User: How does a small helical protein grip a site where greasy methionine and leucine side chains lie among positive charges and exposed loop backbone? My target is a thioredoxin family protein from an unclassified Algoriphagus, possibly a single domain of it.

Target: MSTLPKTKVKILHSSCCSIFPPIREQVERVAAGKNIQVEVEELSEMKDTMLYGALRFPSLVIHGKVYSYDEYAEDEKLVALLK

Starting minibinder: SEEREEERVIRALEELAEREGSSAAELILEAAKRNPEFARVYFRALREFARKGGRDPRDFRRIVRELAPDFGGQHVDMMAEAGLEVVEYMRAQQ

Reply: It has to cover nonpolar surface while giving partners to any polar groups it takes away from water. Every structure I describe, and every gain, loss or unchanged result, is a computational estimate rather than a measurement. Each mutant is compared with its parent, the best binder so far.

User: Does the binder mutation Arg34 to Ala favour or disfavour binding?

Reply: Arg34, in helix 2, rests against target Leu51 and Tyr52. The mutation is predicted to do neither, so the parent stays. Alanine keeps only the Tyr52 contact, suggesting that the long side chain adds little.

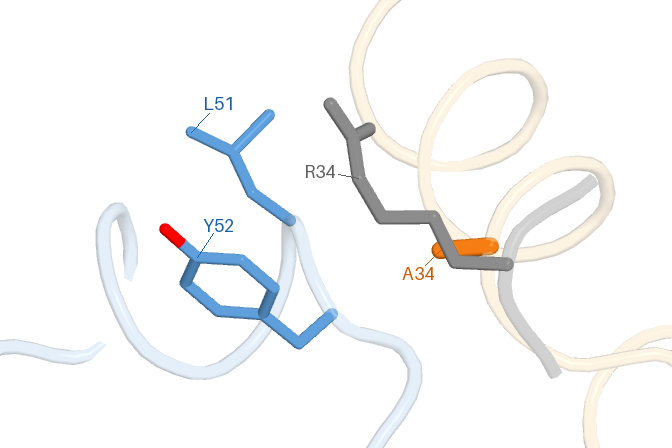
Arg34 to Ala beside target Leu51 and Tyr52, with the old side chain gray, the new one orange and target residues blue. Only one of the repeated predictions is pictured each time, with dashes for its possible hydrogen bonds; the description keeps to bonds found in a majority of the models.

User: Can I order Glu37 to Arg, Phe38 to Tyr and Asp70 to Val together without losing binding?

Reply: In helix 3, Glu37 touches target Leu55, and Phe38 covers target Met50, Gly53 and Leu55. Loop residue Asp70 meets target Arg56 and hydrogen-bonds to the Phe57 backbone. No, predicted binding drops sharply. No reliable docking emerges, and the blame cannot be apportioned from this mutant.

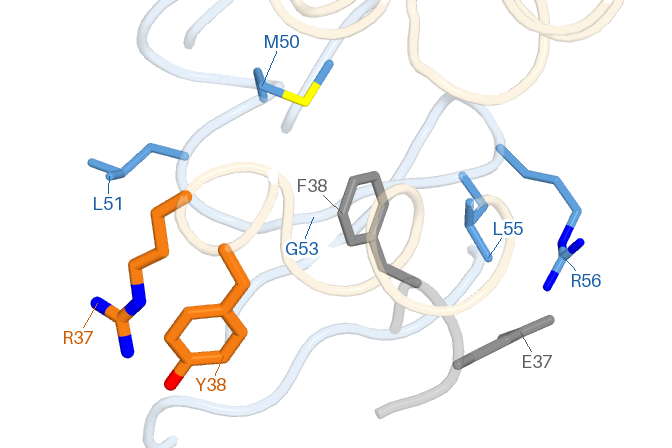
Phe38 to Tyr and Glu37 to Arg, overlaid on the parent's pose, with target Met50, Leu55 and Arg56.

User: Tell me if Arg34 to Gln, Phe38 to Leu and Val41 to Pro compromise binding.

Reply: Arg34 and Phe38 span the target from Met50 to Leu55, and Val41 also touches Leu55. Yes, predicted binding is badly compromised, leaving the binder's placement uncertain. Proline may distort helix 3, though its effect is not isolated.

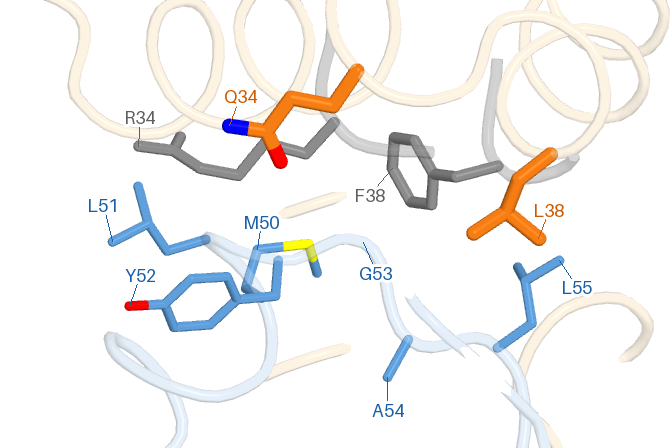
Arg34 to Gln and Phe38 to Leu, overlaid on the parent's pose, with target Met50 through Leu55.

User: Does Leu27 to Phe favour or disfavour binding?

Reply: Leu27, in helix 2, grazes target Lys47, Met50 and Leu51. The mutation strongly disfavours modelled binding, and no convincing complex forms. A rigid ring may be too bulky for that space.

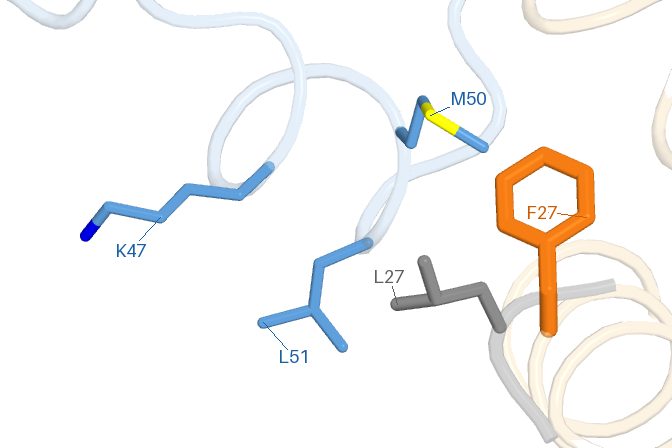
Leu27 to Phe near target Lys47, Met50 and Leu51.

User: Is it safe to order Phe38 to Tyr with Asp70 to Gly and Phe71 to His?

Reply: Phe38 covers target Met50, Gly53 and Leu55, while Asp70 and Phe71 line the target loop from Ala54 to Phe57. No, binding is expected to fall steeply, with no dependable arrangement. More polar rings and a looser loop could each contribute.

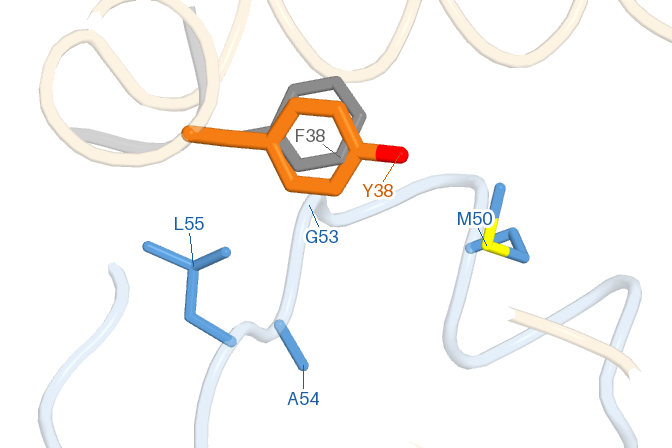
Phe38 to Tyr with target Met50, Gly53, Ala54 and Leu55.

User: Does Asp70 to Val alone compromise binding?

Reply: Asp70 touches target Arg56 and bonds to the Phe57 backbone. Yes, computed binding suffers severely, and the docking becomes uncertain. Valine's side chain cannot accept that hydrogen bond, and its branching may also strain the binder's loop.

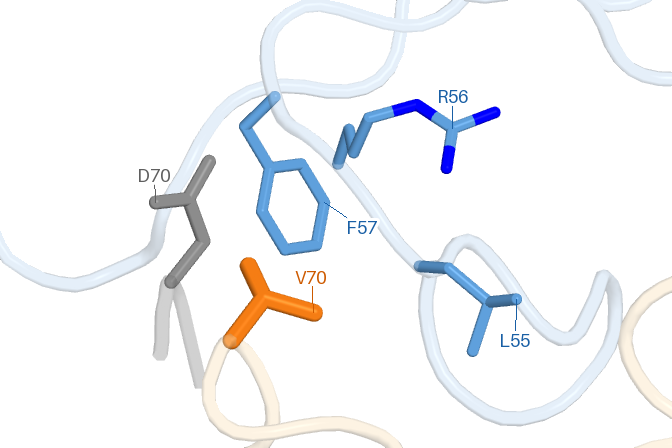
Asp70 to Val beside target Leu55, Arg56 and Phe57.

User: Comment on whether Glu30 to Arg, Gln74 to Met and Met78 to Arg together favour binding.

Reply: Glu30 touches target Leu51; in helix 5, Gln74 meets target Met46 and Met78 meets target Met50. The combination heavily disfavours predicted binding and gives no trustworthy pose. Added positive charge may suit a site bearing Lys47 and Arg56 poorly, but no single mutation can be blamed.

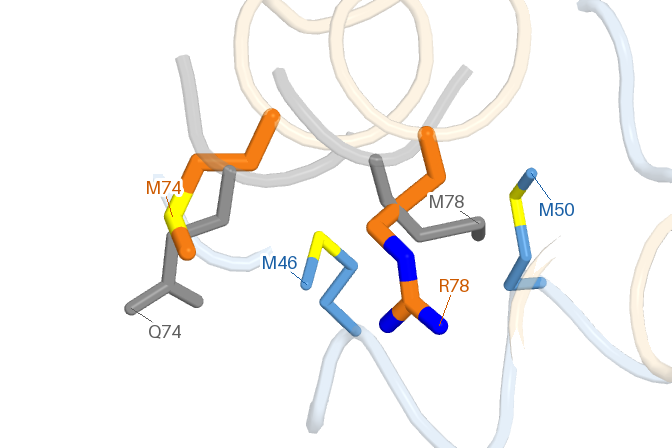
Met78 to Arg and Gln74 to Met with target Met46 and Met50.

User: Can I order Ser23 to Glu without worrying?

Reply: Ser23, in helix 2, has no lasting target contact. Yes, binding is predicted to improve. Glu23 forms a salt bridge with target Lys47, and binder Leu27 settles against the same lysine. The longer, acidic side chain probably reaches a charge that serine could not. This mutant becomes the parent.

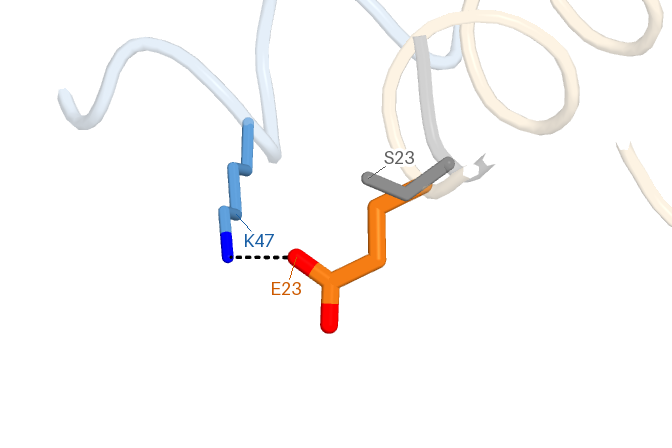
Ser23 to Glu with target Lys47.

User: Tell me if Leu84 to Met compromises binding.

Reply: Leu84, in helix 5, lies away from the target. Yes, modelled binding is weaker. Methionine makes no steady contact either, so the interface does not explain the loss.

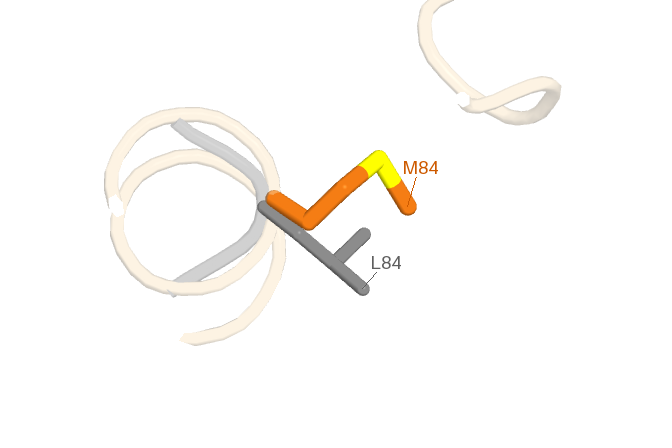
Leu84 to Met, with no target residue close enough to draw.

User: Does Phe38 to Tyr on its own favour or disfavour binding?

Reply: Phe38 lies over target Met50, Gly53 and Leu55. Tyrosine strongly disfavours predicted binding, and the binder finds no clear placement. The added hydroxyl probably lacks room or a polar partner, which could also account for the earlier combinations containing it.

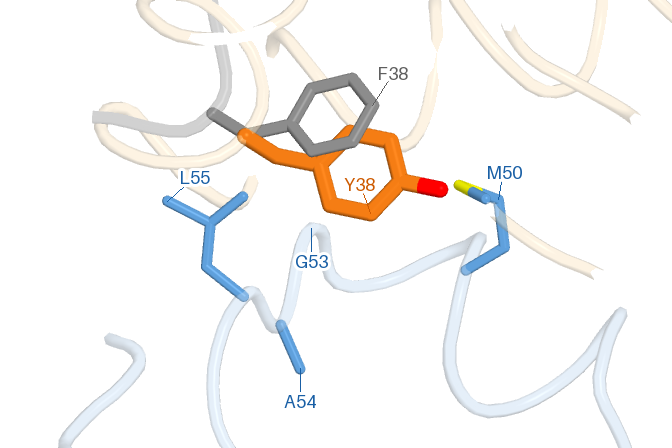
Phe38 to Tyr, overlaid on the parent's pose, with target Met50, Gly53, Ala54 and Leu55.

User: Could I order Ala68 to Val and keep binding?

Reply: Loop residue Ala68 only brushes target Leu55. Yes, binding is expected to improve. Valine sits against Leu55, plausibly filling a gap. Binder Leu27 and Ile28 now reach target Met50, and Asp70 forms a salt bridge with target Arg56, although Gln74 and Met78 lose their contacts with the target's methionines. Val68 joins Glu23 in the parent.

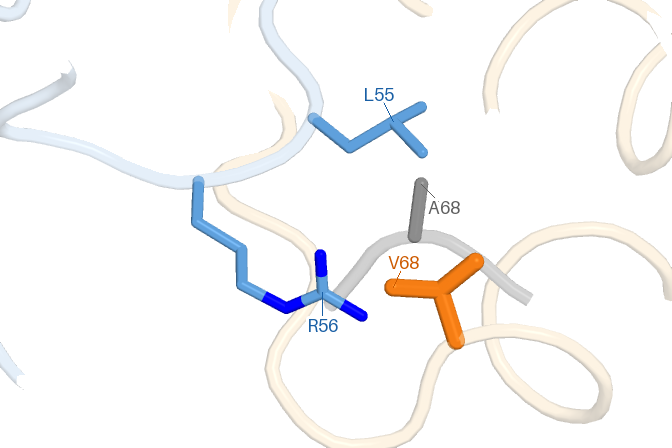
Ala68 to Val near target Leu55 and Arg56, with the old binder overlaid on the new pose.

User: Does His75 to Tyr compromise binding?

Reply: In this parent, His75 touches target Met46 and Met50 and hydrogen-bonds to the Ala54 backbone. Yes, predicted binding is greatly weakened. Tyrosine keeps both methionine contacts but loses the hydrogen bond, and the salt bridges from binder Glu23 and Asp70 disappear. The larger ring may push the partners out of register.

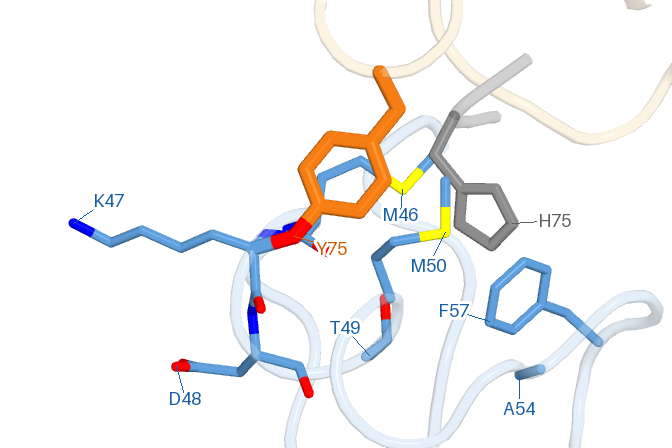
His75 to Tyr with target Met46 through Met50, Ala54 and Phe57.

User: Comment on whether Gln74 to Ser favours or disfavours binding.

Reply: Gln74 now hydrogen-bonds to target Ser14, Thr49 and the Ser15 backbone, and leans on Phe57. The mutation disfavours computed binding. Serine only skims target Ser15 and Met46, apparently too short for that network. Binder Met78 regains its methionine contacts, but Leu27 and Ile28 leave target Met50.

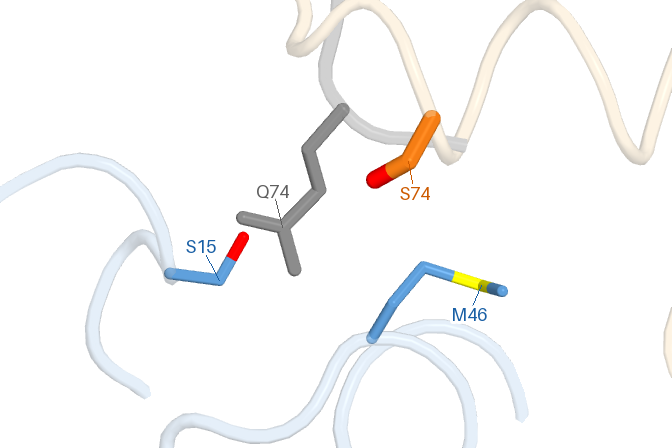
Gln74 to Ser near target Ser15 and Met46, with the old binder overlaid on the new pose.

User: Can I order Val41 to Leu without losing binding?

Reply: Val41 makes only glancing contact with target Leu55 here. No, predicted binding drops. Leucine meets Leu55 more fully and binder Asp70 and Phe71 engage target Phe57, but the bridge to target Arg56 goes, as do helix 2's contacts with target Met50. Extra bulk seems to shift the fit at a net cost.

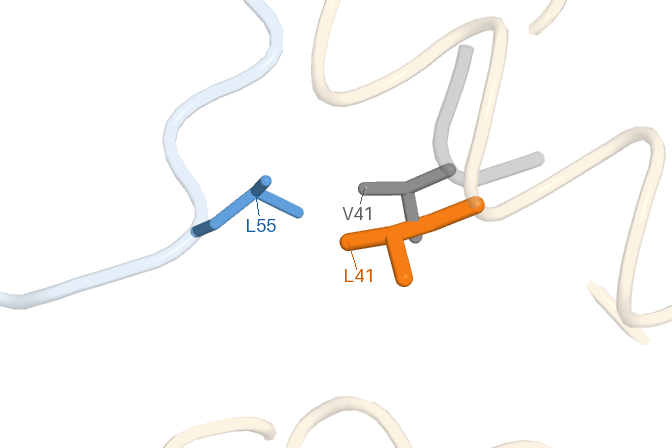
Val41 to Leu beside target Leu55.

User: Tell me if Phe38 to Asp compromises binding.

Reply: The ring shields target Met50, Gly53 and Leu55. Yes, modelled binding is severely compromised, with no credible docking. Aspartate probably leaves a hole while burying a charge against nonpolar surface.

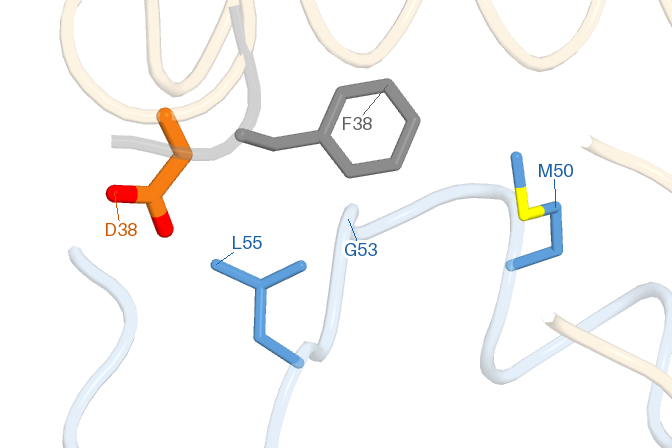
Phe38 to Asp, overlaid on the parent's pose, with target Met50, Gly53 and Leu55.

User: Do Leu27 to Phe, Phe38 to Leu and Phe71 to Ile together favour or disfavour binding?

Reply: Leu27 contacts target Lys47, Met50 and Leu51, and both phenylalanines touch target Leu55. The set strongly disfavours predicted binding, and no reliable complex emerges. All three positions stay hydrophobic, so shape is the likelier problem.

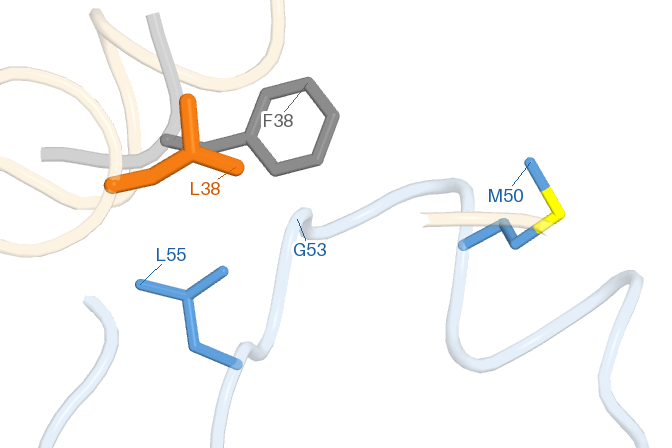
Phe38 to Leu in the triple mutant, with target Met50, Gly53 and Leu55.

User: Is Phe38 to Leu alone safe to order?

Reply: Phe38 reaches across target Gly53, between Met50 and Leu55. No, binding is expected to drop sharply, and the pose is unresolved. Glycine leaves its backbone exposed, and a flat, nonpolar ring may cover it in a way that leucine, aspartate and tyrosine cannot match.

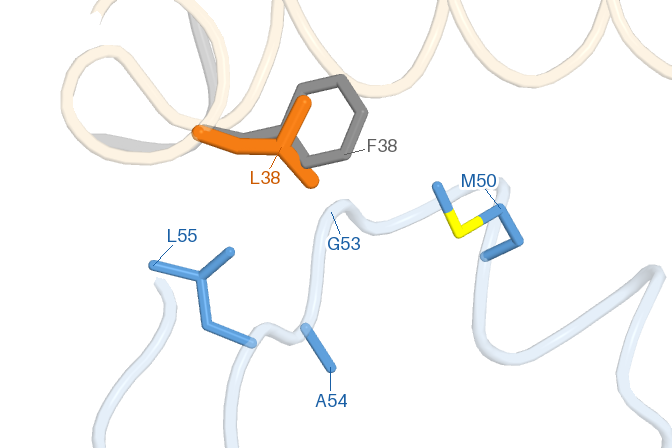
Phe38 to Leu with target Met50, Gly53, Ala54 and Leu55.

User: Does Glu30 to His compromise binding?

Reply: Glu30 lies against target Leu51. Yes, computed binding weakens. Histidine keeps that contact, but binder Arg34 loses it, and Leu27 and Ile28 leave target Met50 as Met78 reaches it. The ring may alter how helix 2 sits.

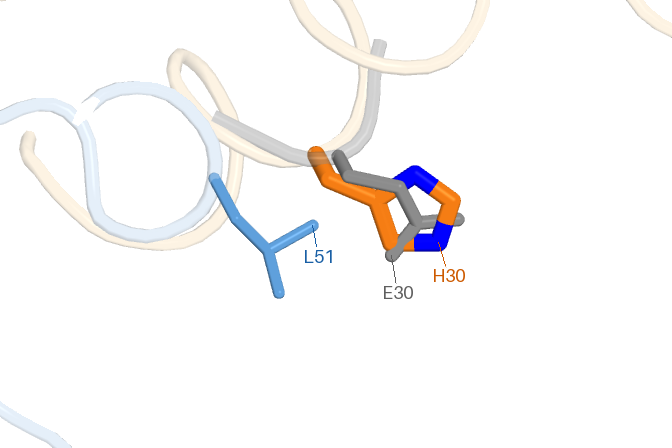
Glu30 to His beside target Leu51.

User: Comment on whether Phe71 to Leu, Gly72 to Pro and His75 to Asn favour or disfavour binding.

Reply: Phe71 touches target Leu55, and Gly72 shares a backbone hydrogen bond with it. His75 meets target Met46, Met50 and the Ala54 backbone. Together the mutations favour predicted binding, and all are kept. Leu71 still touches target Leu55, Pro72 trades the backbone bond for contact with target Ser14, Cys16 and Phe57, and Asn75 hydrogen-bonds to target Thr49 while touching Met50. Binder Gln74 and Met78 reach target Met46, whereas Leu27 and Ile28 leave target Met50 and Asp70 no longer rests on target Arg56. Proline may stiffen the loop while smaller neighbours make room, but the credit belongs to the set.

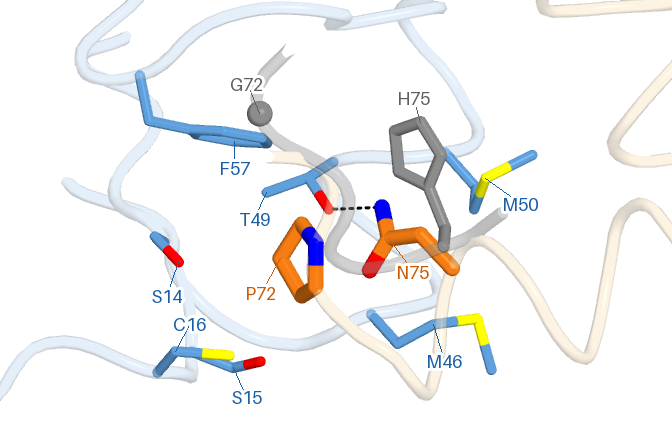
His75 to Asn and Gly72 to Pro with target Ser14, Cys16, Thr49, Met50 and Phe57.

User: Which design is best overall?

Reply: The one combining Ser23 to Glu, Ala68 to Val, Phe71 to Leu, Gly72 to Pro and His75 to Asn. It is predicted to bind far better than the start, with a confidently modelled interface.

Final minibinder: SEEREEERVIRALEELAEREGSEAAELILEAAKRNPEFARVYFRALREFARKGGRDPRDFRRIVRELVPDLPGQNVDMMAEAGLEVVEYMRAQQ

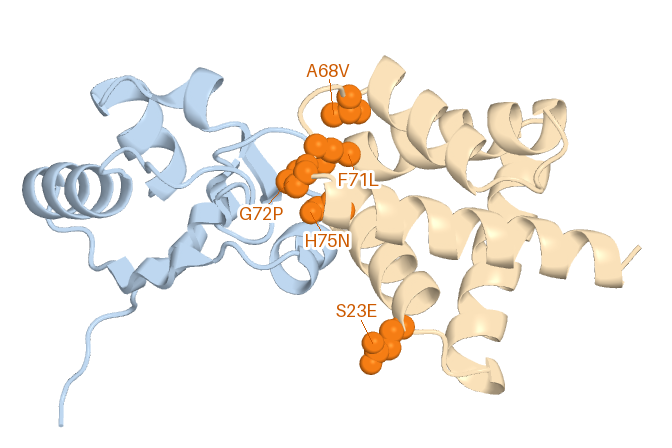
The whole final complex, with the target pale blue, the binder pale orange and side chains that differ from the start as orange spheres.

User: What does this target want from a binder?

Reply: The predictions favour closely fitted, nonpolar cover for target Met50, Gly53 and Leu55. Binder Phe38 is central, tolerating none of tyrosine, leucine or aspartate. Around it, Val68 and Leu71 enclose target Leu55, Met79 meets target Met50, and Leu27 and Glu30 rest on target Leu51.

They also favour polar partners around that patch. Glu23 pairs with target Lys47, and in the final model Glu37 pairs with target Arg56, while Asn35 bonds to the target's Gly53 backbone. Pro72 against target Cys16 and Phe57, and Asn75 bonded to target Thr49, are favoured as a package with Leu71.

The predictions argue against extra bulk, as in phenylalanine at binder position 27, leucine at 41 or tyrosine at 75, and against histidine at 30 or methionine at 84. They also caution against removing hydrogen-bonding reach, as with valine at 70 or serine at 74, although both results come from parents with the original residues at 71, 72 and 75.